# Designing a minibinder for a ChrR cupin-like protein

The target is a ChrR Cupin-like domain-containing protein from Bacillota.

Target sequence: MENDYNDKSMQVIDTNSMQWQEHYSKTAGKMMYKNLLVQDQETGMKVEKICYPRGFITKWHYHNCAHGIYVLEGTLKTHDGCYGPGSFVWFPEKSLAEHGATEEADVVVLFITNKLFDINYVDK

Starting binder: MTVKEAVKLVEKKLGVKFVDVLFDDFEDNYASADYSFDGSDPAKYKAHIFYDSEDKAWFIYIRKVDNVEKGTLYAILDENGNVLTTKDIR

Here is the predicted structure of the unmutated complex.
Amino acid sequence: MENDYNDKSMQVIDTNSMQWQEHYSKTAGKMMYKNLLVQDQETGMKVEKICYPRGFITKWHYHNCAHGIYVLEGTLKTHDGCYGPGSFVWFPEKSLAEHGATEEADVVVLFITNKLFDINYVDK
Amino acid sequence: MTVKEAVKLVEKKLGVKFVDVLFDDFEDNYASADYSFDGSDPAKYKAHIFYDSEDKAWFIYIRKVDNVEKGTLYAILDENGNVLTTKDIR
């Protein structure tokens, strides 16, 4: 039986010292900001710290992955309601969702996928 | 065309030298780069170069570093890098 472990090292990132990476969203017509923390080649999963500026909405969409959003700061606005810091929202694979920031303030979140991320917008 | 090829093509079209080129693994087809038309440091512009799978085209948005809210669409290219639209932004 081969080893059940590998020799990869743990990773530590101080996200408070990172510079935001800008990402223009054509569909929202606004810049968003993100820092990639984890990209796992085997599963395709990723973890990102994201800032959605006030008024930013990712319009109705679904993913072929499931994903979760943990609210670090501000209020996450979704199609189902608004959620403050400490909230965790889970979106099952292929569920239809709309989310972003309120018109009043930015929201900072931790974004987590279970496998390879994509995005598919729908007409509504 | 790849995002690396798209970045080089846009650099050539603008007639500038890009610095601080960042590739975004989020979609594999997104990059950003800083530049100045006169080569000045610090850079005065940021270009965002990305492929949109719905429109099957490359989009190039450019903003001044000191004005994040007033970016402009510089160009749209087809999947092979041929110009579909472009603007004079100098």
């Amino acid at each position: 039986m081969e080893n059940d472990y590998n020799d990869k090292s743990m990773q530590v990132i101080d996200t408070n010292s990172m510079q935001w990476q800008e990402h223009y969203s054509k569909t929202a017509g606004k810049m968003m900001y993100k820092n990639l923390l984890v990209q796992d080649q085997e599963t395709g999963m990723k973890v990102e710290k994201i800032c959605y500026p006030r008024g930013f909405i990712t319009k109705w969409h679904y993913h072929n992955c499931a994903h979760g959003i943990y609210v670090l700061e501000g209020t996450l606005k979704t199609h189902d309601g608004c959620y403050g810091p400490g909230s965790f929202v889970w979106f099952p694979e292929k569920s239809l969702a709309e989310h972003g920031a309120t018109e009043e303030a930015d929201v900072v979140v931790l974004f987590i996928t279970n496998k390879l991320f994509d995005i598919n917008y729908v007409d509504k | 065309m790849t995002v690396k090829e798209a970045v080089k093509l846009v650099e050539k079209k603008l007639g500038v030298k890009f610095v601080d080129v960042l590739f975004d693994d989020f979609e594999d087809n997104y990059a950003s780069a800083d530049y100045s038309f006169d080569g000045s440091d610090p850079a005065k512009y940021k270009a965002h170069i990305f492929y949109d799978s719905e429109d099957k085209a490359w989009f190039i948005y450019i903003r001044k570093v000191d004005n994040v809210e007033k970016g402009t669409l510089y160009a749209i290219l087809d999947e092979n890098g041929n110009v579909l639209t472009t603007k004079d932004i100098r």

None of these binders has been made or tested; all structures and binding effects are predictions.

## The central strands and nearby loops

Binder I60, in the third strand, has no steady target contact. What would you anticipate from I60L?

A predicted improvement, making this the running best. L60 makes no steady contact either. Binder L73 gains packing on target K26 while other packing is lost, so the contacts do not explain the gain.

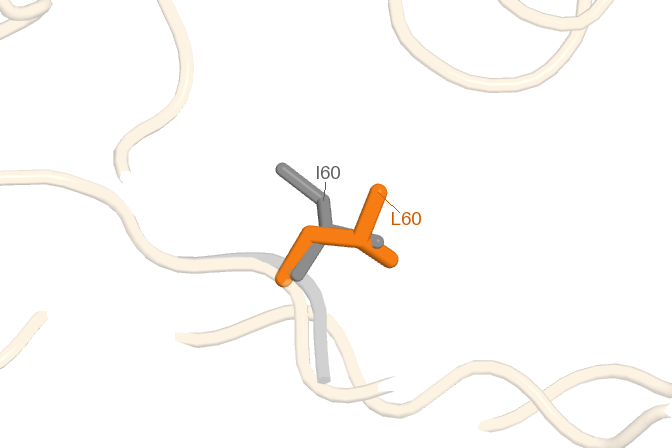
I60L, with no target residue near enough to draw; close-ups show old side chains gray, new ones orange and target residues blue. Each close-up shows one of several predicted models, with close polar atoms joined by dashes; the description keeps to bonds found in a majority of the models.

Binder F50, in the second strand, rests against target Y24 and K26. Can I order F50R without worrying about binding?

No, predicted binding drops sharply, and no reliable complex emerges. Arginine probably suits this spot poorly, replacing a greasy ring with a positive charge beside a lysine.

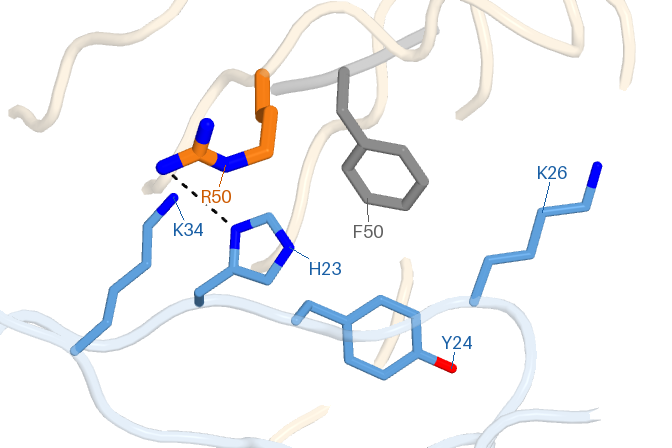
F50R with target H23, Y24, K26 and K34.

Binder D24 hydrogen-bonds to target H23 and pairs with K34, but lies near the like-charged E48. Binder S53 has no steady contact, and F59 leans on target K26. Would D24L+S53V+F59W be preferred over the running best?

No; neither is predicted to bind better, so the running best stays. W59 still covers K26, while L24 and V53 only graze the target. Relief from repulsion may offset the lost polar bonds.

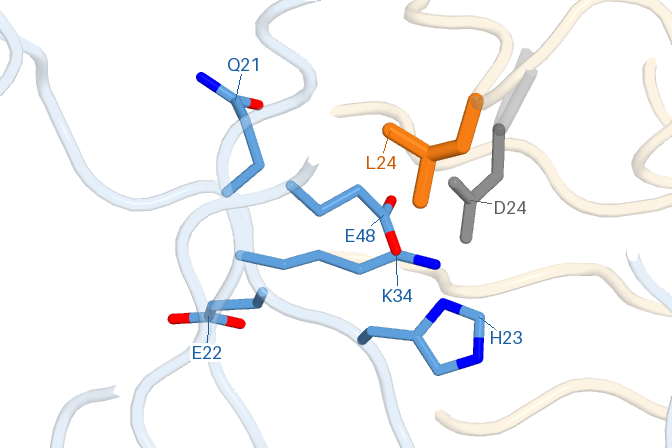
D24L with target Q21, E22, H23, K34 and E48.

Binder Y61, in the third strand, lies against target Y24 and M31. Does Y61R tend to improve or spoil binding?

It is predicted to spoil it. R61 keeps Y24 but loses M31, and binder E54 leaves target Y121. A ring likely covers this nonpolar patch better than a charged chain.

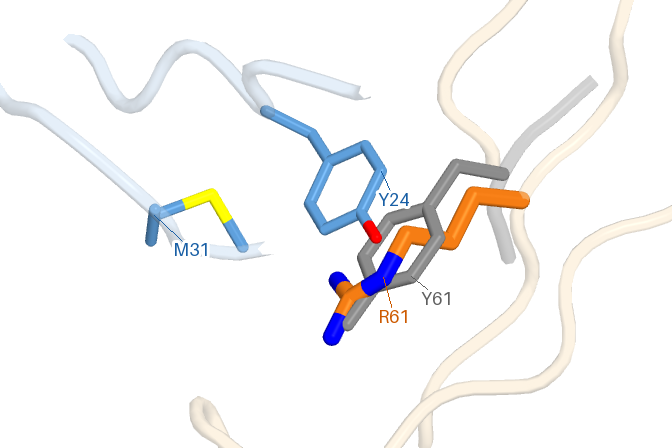
Y61R with target Y24 and M31.

## The loops and the rim around target K26

Binder F26 touches target Q39. Its loop neighbor E27 meets target H23 and F117 and forms salt bridges with K34 and K46, while binder L73 touches target K26. Which binds more tightly, F26Y+E27D+L73T or the running best?

The running best, by prediction. Y26 adds target L36, but D27 loses both salt bridges and T73 hardly reaches K26. These shorter side chains may cost more than the contacts gained elsewhere repay.

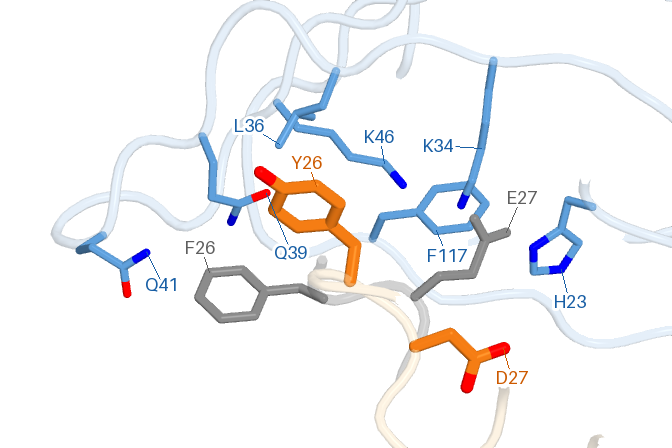
F26Y and E27D with target H23, K34, L36, Q39, K46 and F117.

Among the binder's loop residues, L22 has no steady contact, D55 forms a salt bridge with target K26, and V68 brushes target E22 and Y33. What would you expect from L22M+D55N+V68F?

A steep predicted decline. M22 reaches target Q21 and F68 barely meets E22, while neutral N55 gives up the salt bridge. That loss is a plausible cause, though it is not isolated.

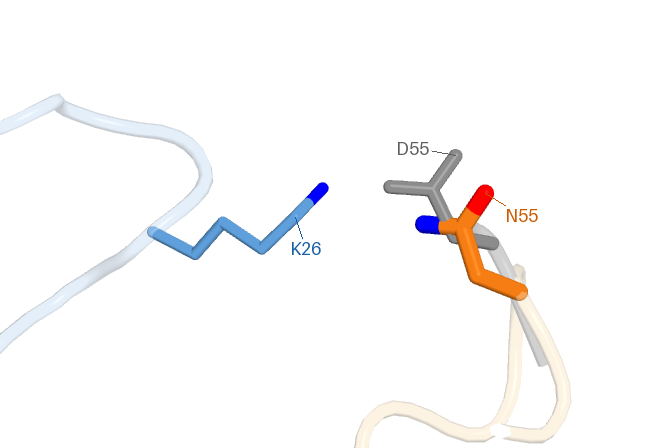
D55N with target K26.

Binder L73 sits in the fourth strand against target K26. Can I order L73I without losing binding?

Yes, predicted binding holds steady, though the running best keeps its leucine. I73 also packs against K26, suggesting that either hydrophobic shape fits the lysine's carbon chain.

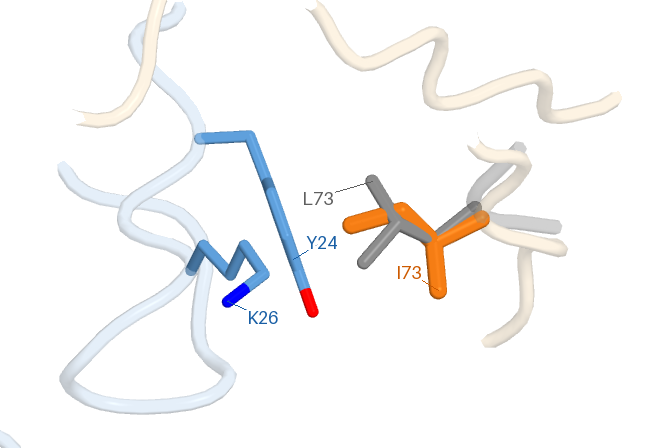
L73I with target Y24 and K26.

Binder Y30, in the first strand, rests on target H23 and hydrogen-bonds to Y24's backbone. Binder Y61 covers target Y24 and M31, and L73 meets target K26. Would Y30T+Y61K+L73D be preferred?

No, the running best is predicted to bind far better. The variant finds no dependable placement, probably because two rings and a leucine vanish from the same face.

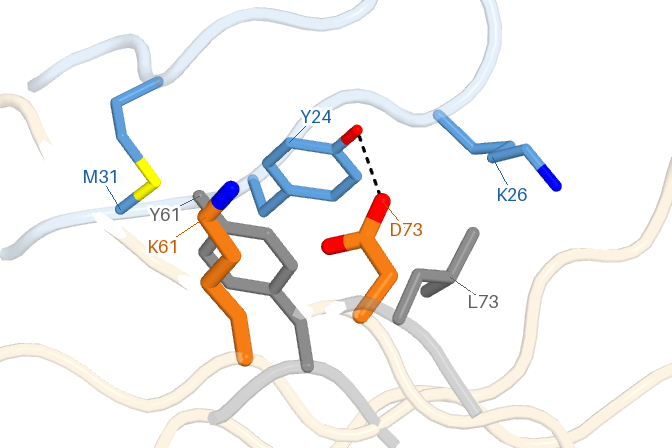
Y61K and L73D with target Y24, K26 and M31.

## The loop facing target K34 and K46, and the strands behind it

Binder E27 pairs with target K34 and K46. Binder H48 hydrogen-bonds to target E22 and touches M31, and F59 lies on target K26. Does E27D+H48T+F59W tend to help or harm binding?

It is predicted to harm it badly, leaving no trustworthy complex. W59 was tolerated in an earlier combination, so suspicion falls on the shortened side chains at 27 and 48.

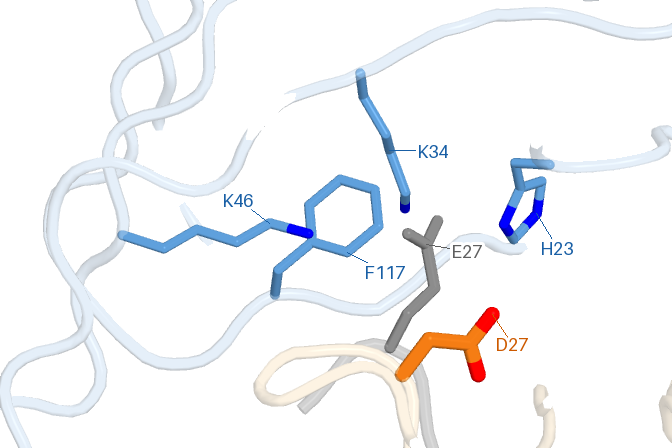
E27D, laid onto the earlier design's pose, with target H23, K34, K46 and F117.

Binder F26 touches target Q39, E27 pairs with target K34 and K46, and F50 covers target Y24 and K26. Which binds more tightly, F26Y+E27R+F50V or the running best?

The running best, by a wide predicted margin. The variant cannot be placed with confidence. R27 would face two lysines and V50 removes a ring; either could be responsible.

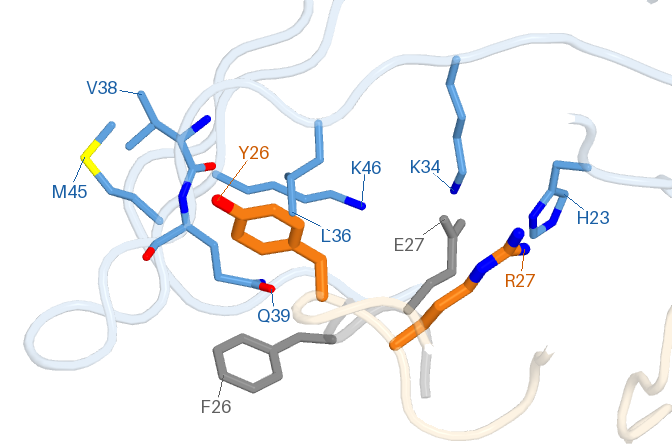
E27R and F26Y, laid onto the earlier design's pose, with target H23, K34, L36, Q39 and K46.

With binder F26 against target Q39, and binder H48 against target E22 and M31, what would you anticipate from F26T+H48Y?

A large predicted decline. T26 meets target L36 and K46, and Y48 keeps the histidine's contacts, including its hydrogen bond. The contacts leave this drop unexplained.

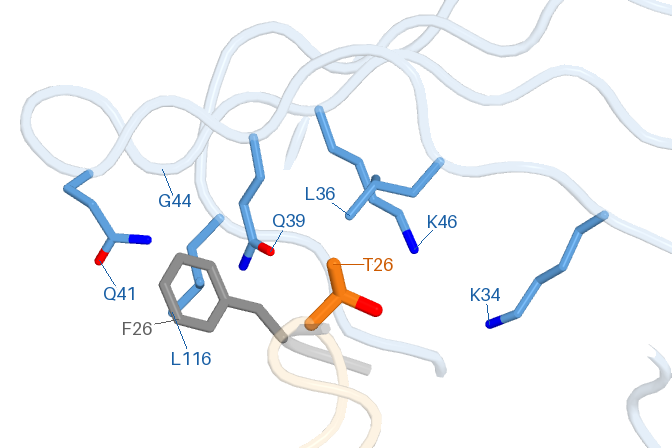
F26T with target K34, L36, Q39 and K46.

Binder F26 touches target Q39, F59 touches target K26, and R63 forms a salt bridge with target E22. Is F26N+F59Y+R63A safe to order?

No, binding is expected to fall heavily, with no convincing bound arrangement. Alanine cannot pair with E22, which may contribute, but the three mutations cannot be separated.

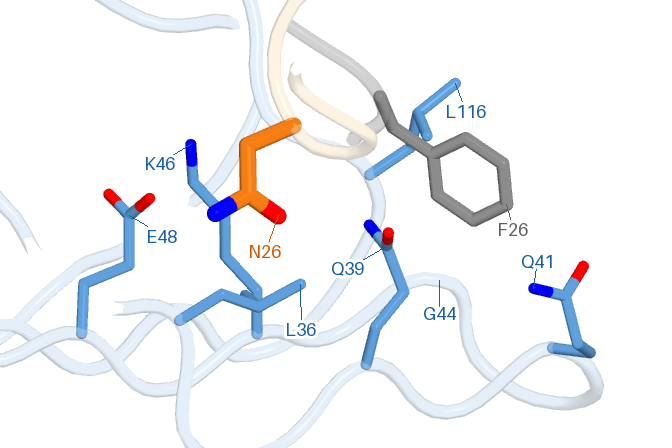
F26N, laid onto the earlier design's pose, with target L36, Q39, K46 and E48.

## The edges near target L36 and E22

Binder D25 skims target L36 and Q39, and F26 rests on Q39. Would D25P+F26S be preferred over the running best?

Yes, it is predicted to bind better and becomes the running best. Both new residues pack against L36, S26 hydrogen-bonds to target K46, and binder H48 regains target Y24. Proline may steady the loop while the small serine fits close to the target, though neither is tried alone.

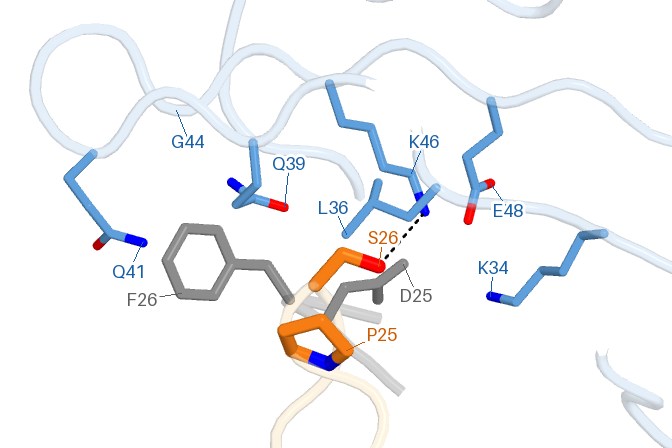
F26S and D25P with target K34, L36, Q39 and K46.

Binder D24 pairs with target K34, E27 with target K34 and K46, and L73 touches target K26. Does D24E+E27Q+L73D tend to improve or spoil binding?

The prediction is that it spoils it. E24 keeps its salt bridge and adds target H23, but Q27 only hydrogen-bonds to K34, D73 scarcely touches K26, and binder S26 loses its hydrogen bond. Weaker engagement of these three target lysines is a likely reason.

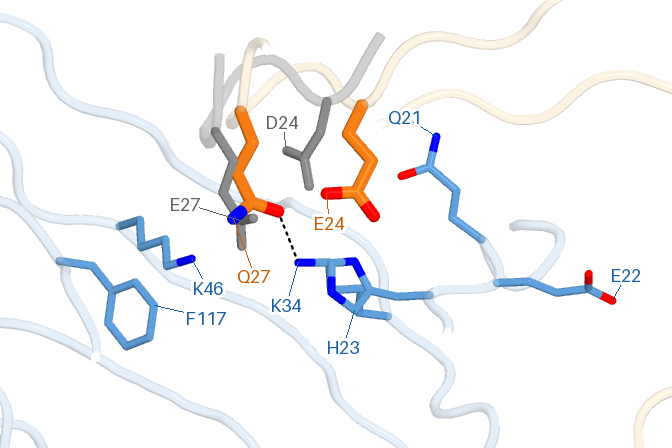
D24E and E27Q with target H23, K34 and K46.

Binder S26 touches target L36 and hydrogen-bonds to K46. Binder Y30 holds target H23 and Y24's backbone, and Y61 covers target Y24 and M31. Which binds more tightly, S26L+Y30F+Y61K or the running best?

The running best, with a large predicted lead; the variant has no credible docked structure. Two hydrogen-bonding hydroxyls disappear, and position 61 again turns positive, so several causes are plausible.

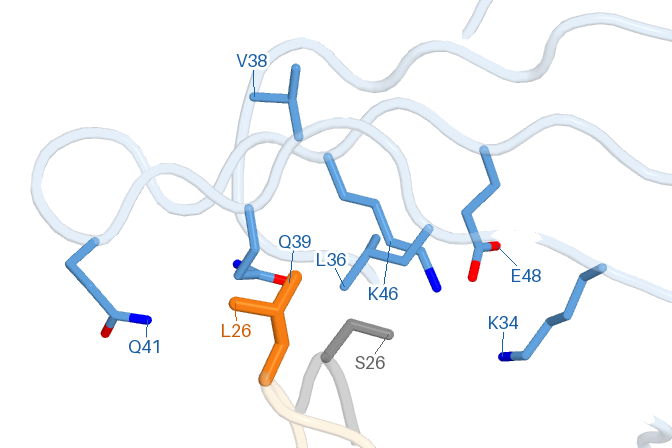
S26L, laid onto the earlier design's pose, with target K34, L36, Q39 and K46.

Binder R63 pairs with target E22, V68 brushes target E22 and Y33, and A75 has no steady contact. What would you anticipate from R63H+V68P+A75P?

A predicted improvement, and it is carried forward. H63 only grazes the target and P75 has no steady contact, but P68 packs against E22. Binder K46 takes over the salt bridge to E22, E69 hydrogen-bonds to target Y33, and L73 reaches target Y24, though binder E27 loses target K46. The prolines may reshape this edge, but no mutation can be credited alone.

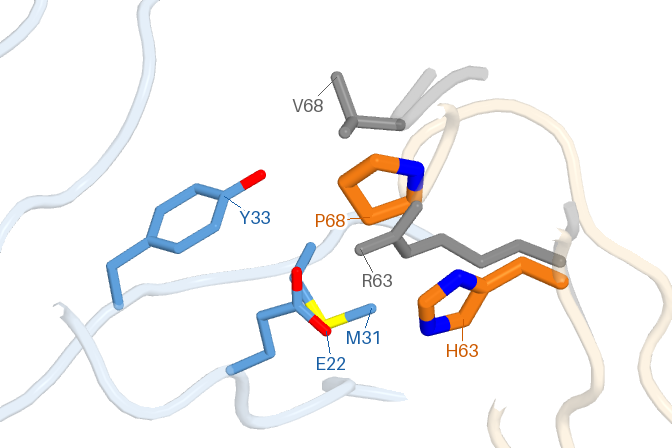
V68P and R63H with target E22, M31 and Y33.

## What the target wants

The best design combines I60L+D25P+F26S+R63H+V68P+A75P. It is predicted to bind far better than the start, with a confidently modelled interface.

Final binder: MTVKEAVKLVEKKLGVKFVDVLFDPSEDNYASADYSFDGSDPAKYKAHIFYDSEDKAWFLYIHKVDNPEKGTLYPILDENGNVLTTKDIR

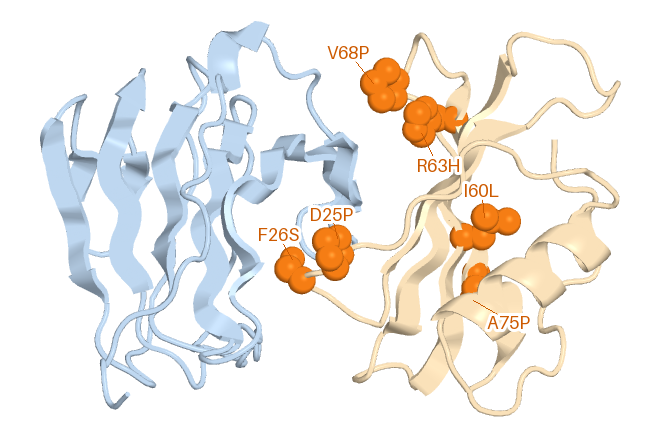
The final complex, target pale blue and binder pale orange, with side chains that differ from the start as orange spheres.

The predictions favor aromatic binder residues over target H23, Y24, K26 and M31: Y30, F50, F59 and Y61, with leucine or isoleucine at 73. The evidence is clearest at 50 and 61, where arginine alone lowers predicted binding.

Around this patch, they favor keeping binder D52 and D55 beside target K26, and E27 beside target K34; D24 appears more dispensable. Binder P25 and S26 together suit target L36 and K46. Target E22 is served by binder H48, K46 and P68, and target Y33 by binder E69. Leucine is favored at 60 despite making no steady contact.

Avoid positive charges at binder positions 50 and 61. Be wary, too, of replacing Y30, E27, H48 or D55, or making 73 polar, although those mutations lose only in combinations.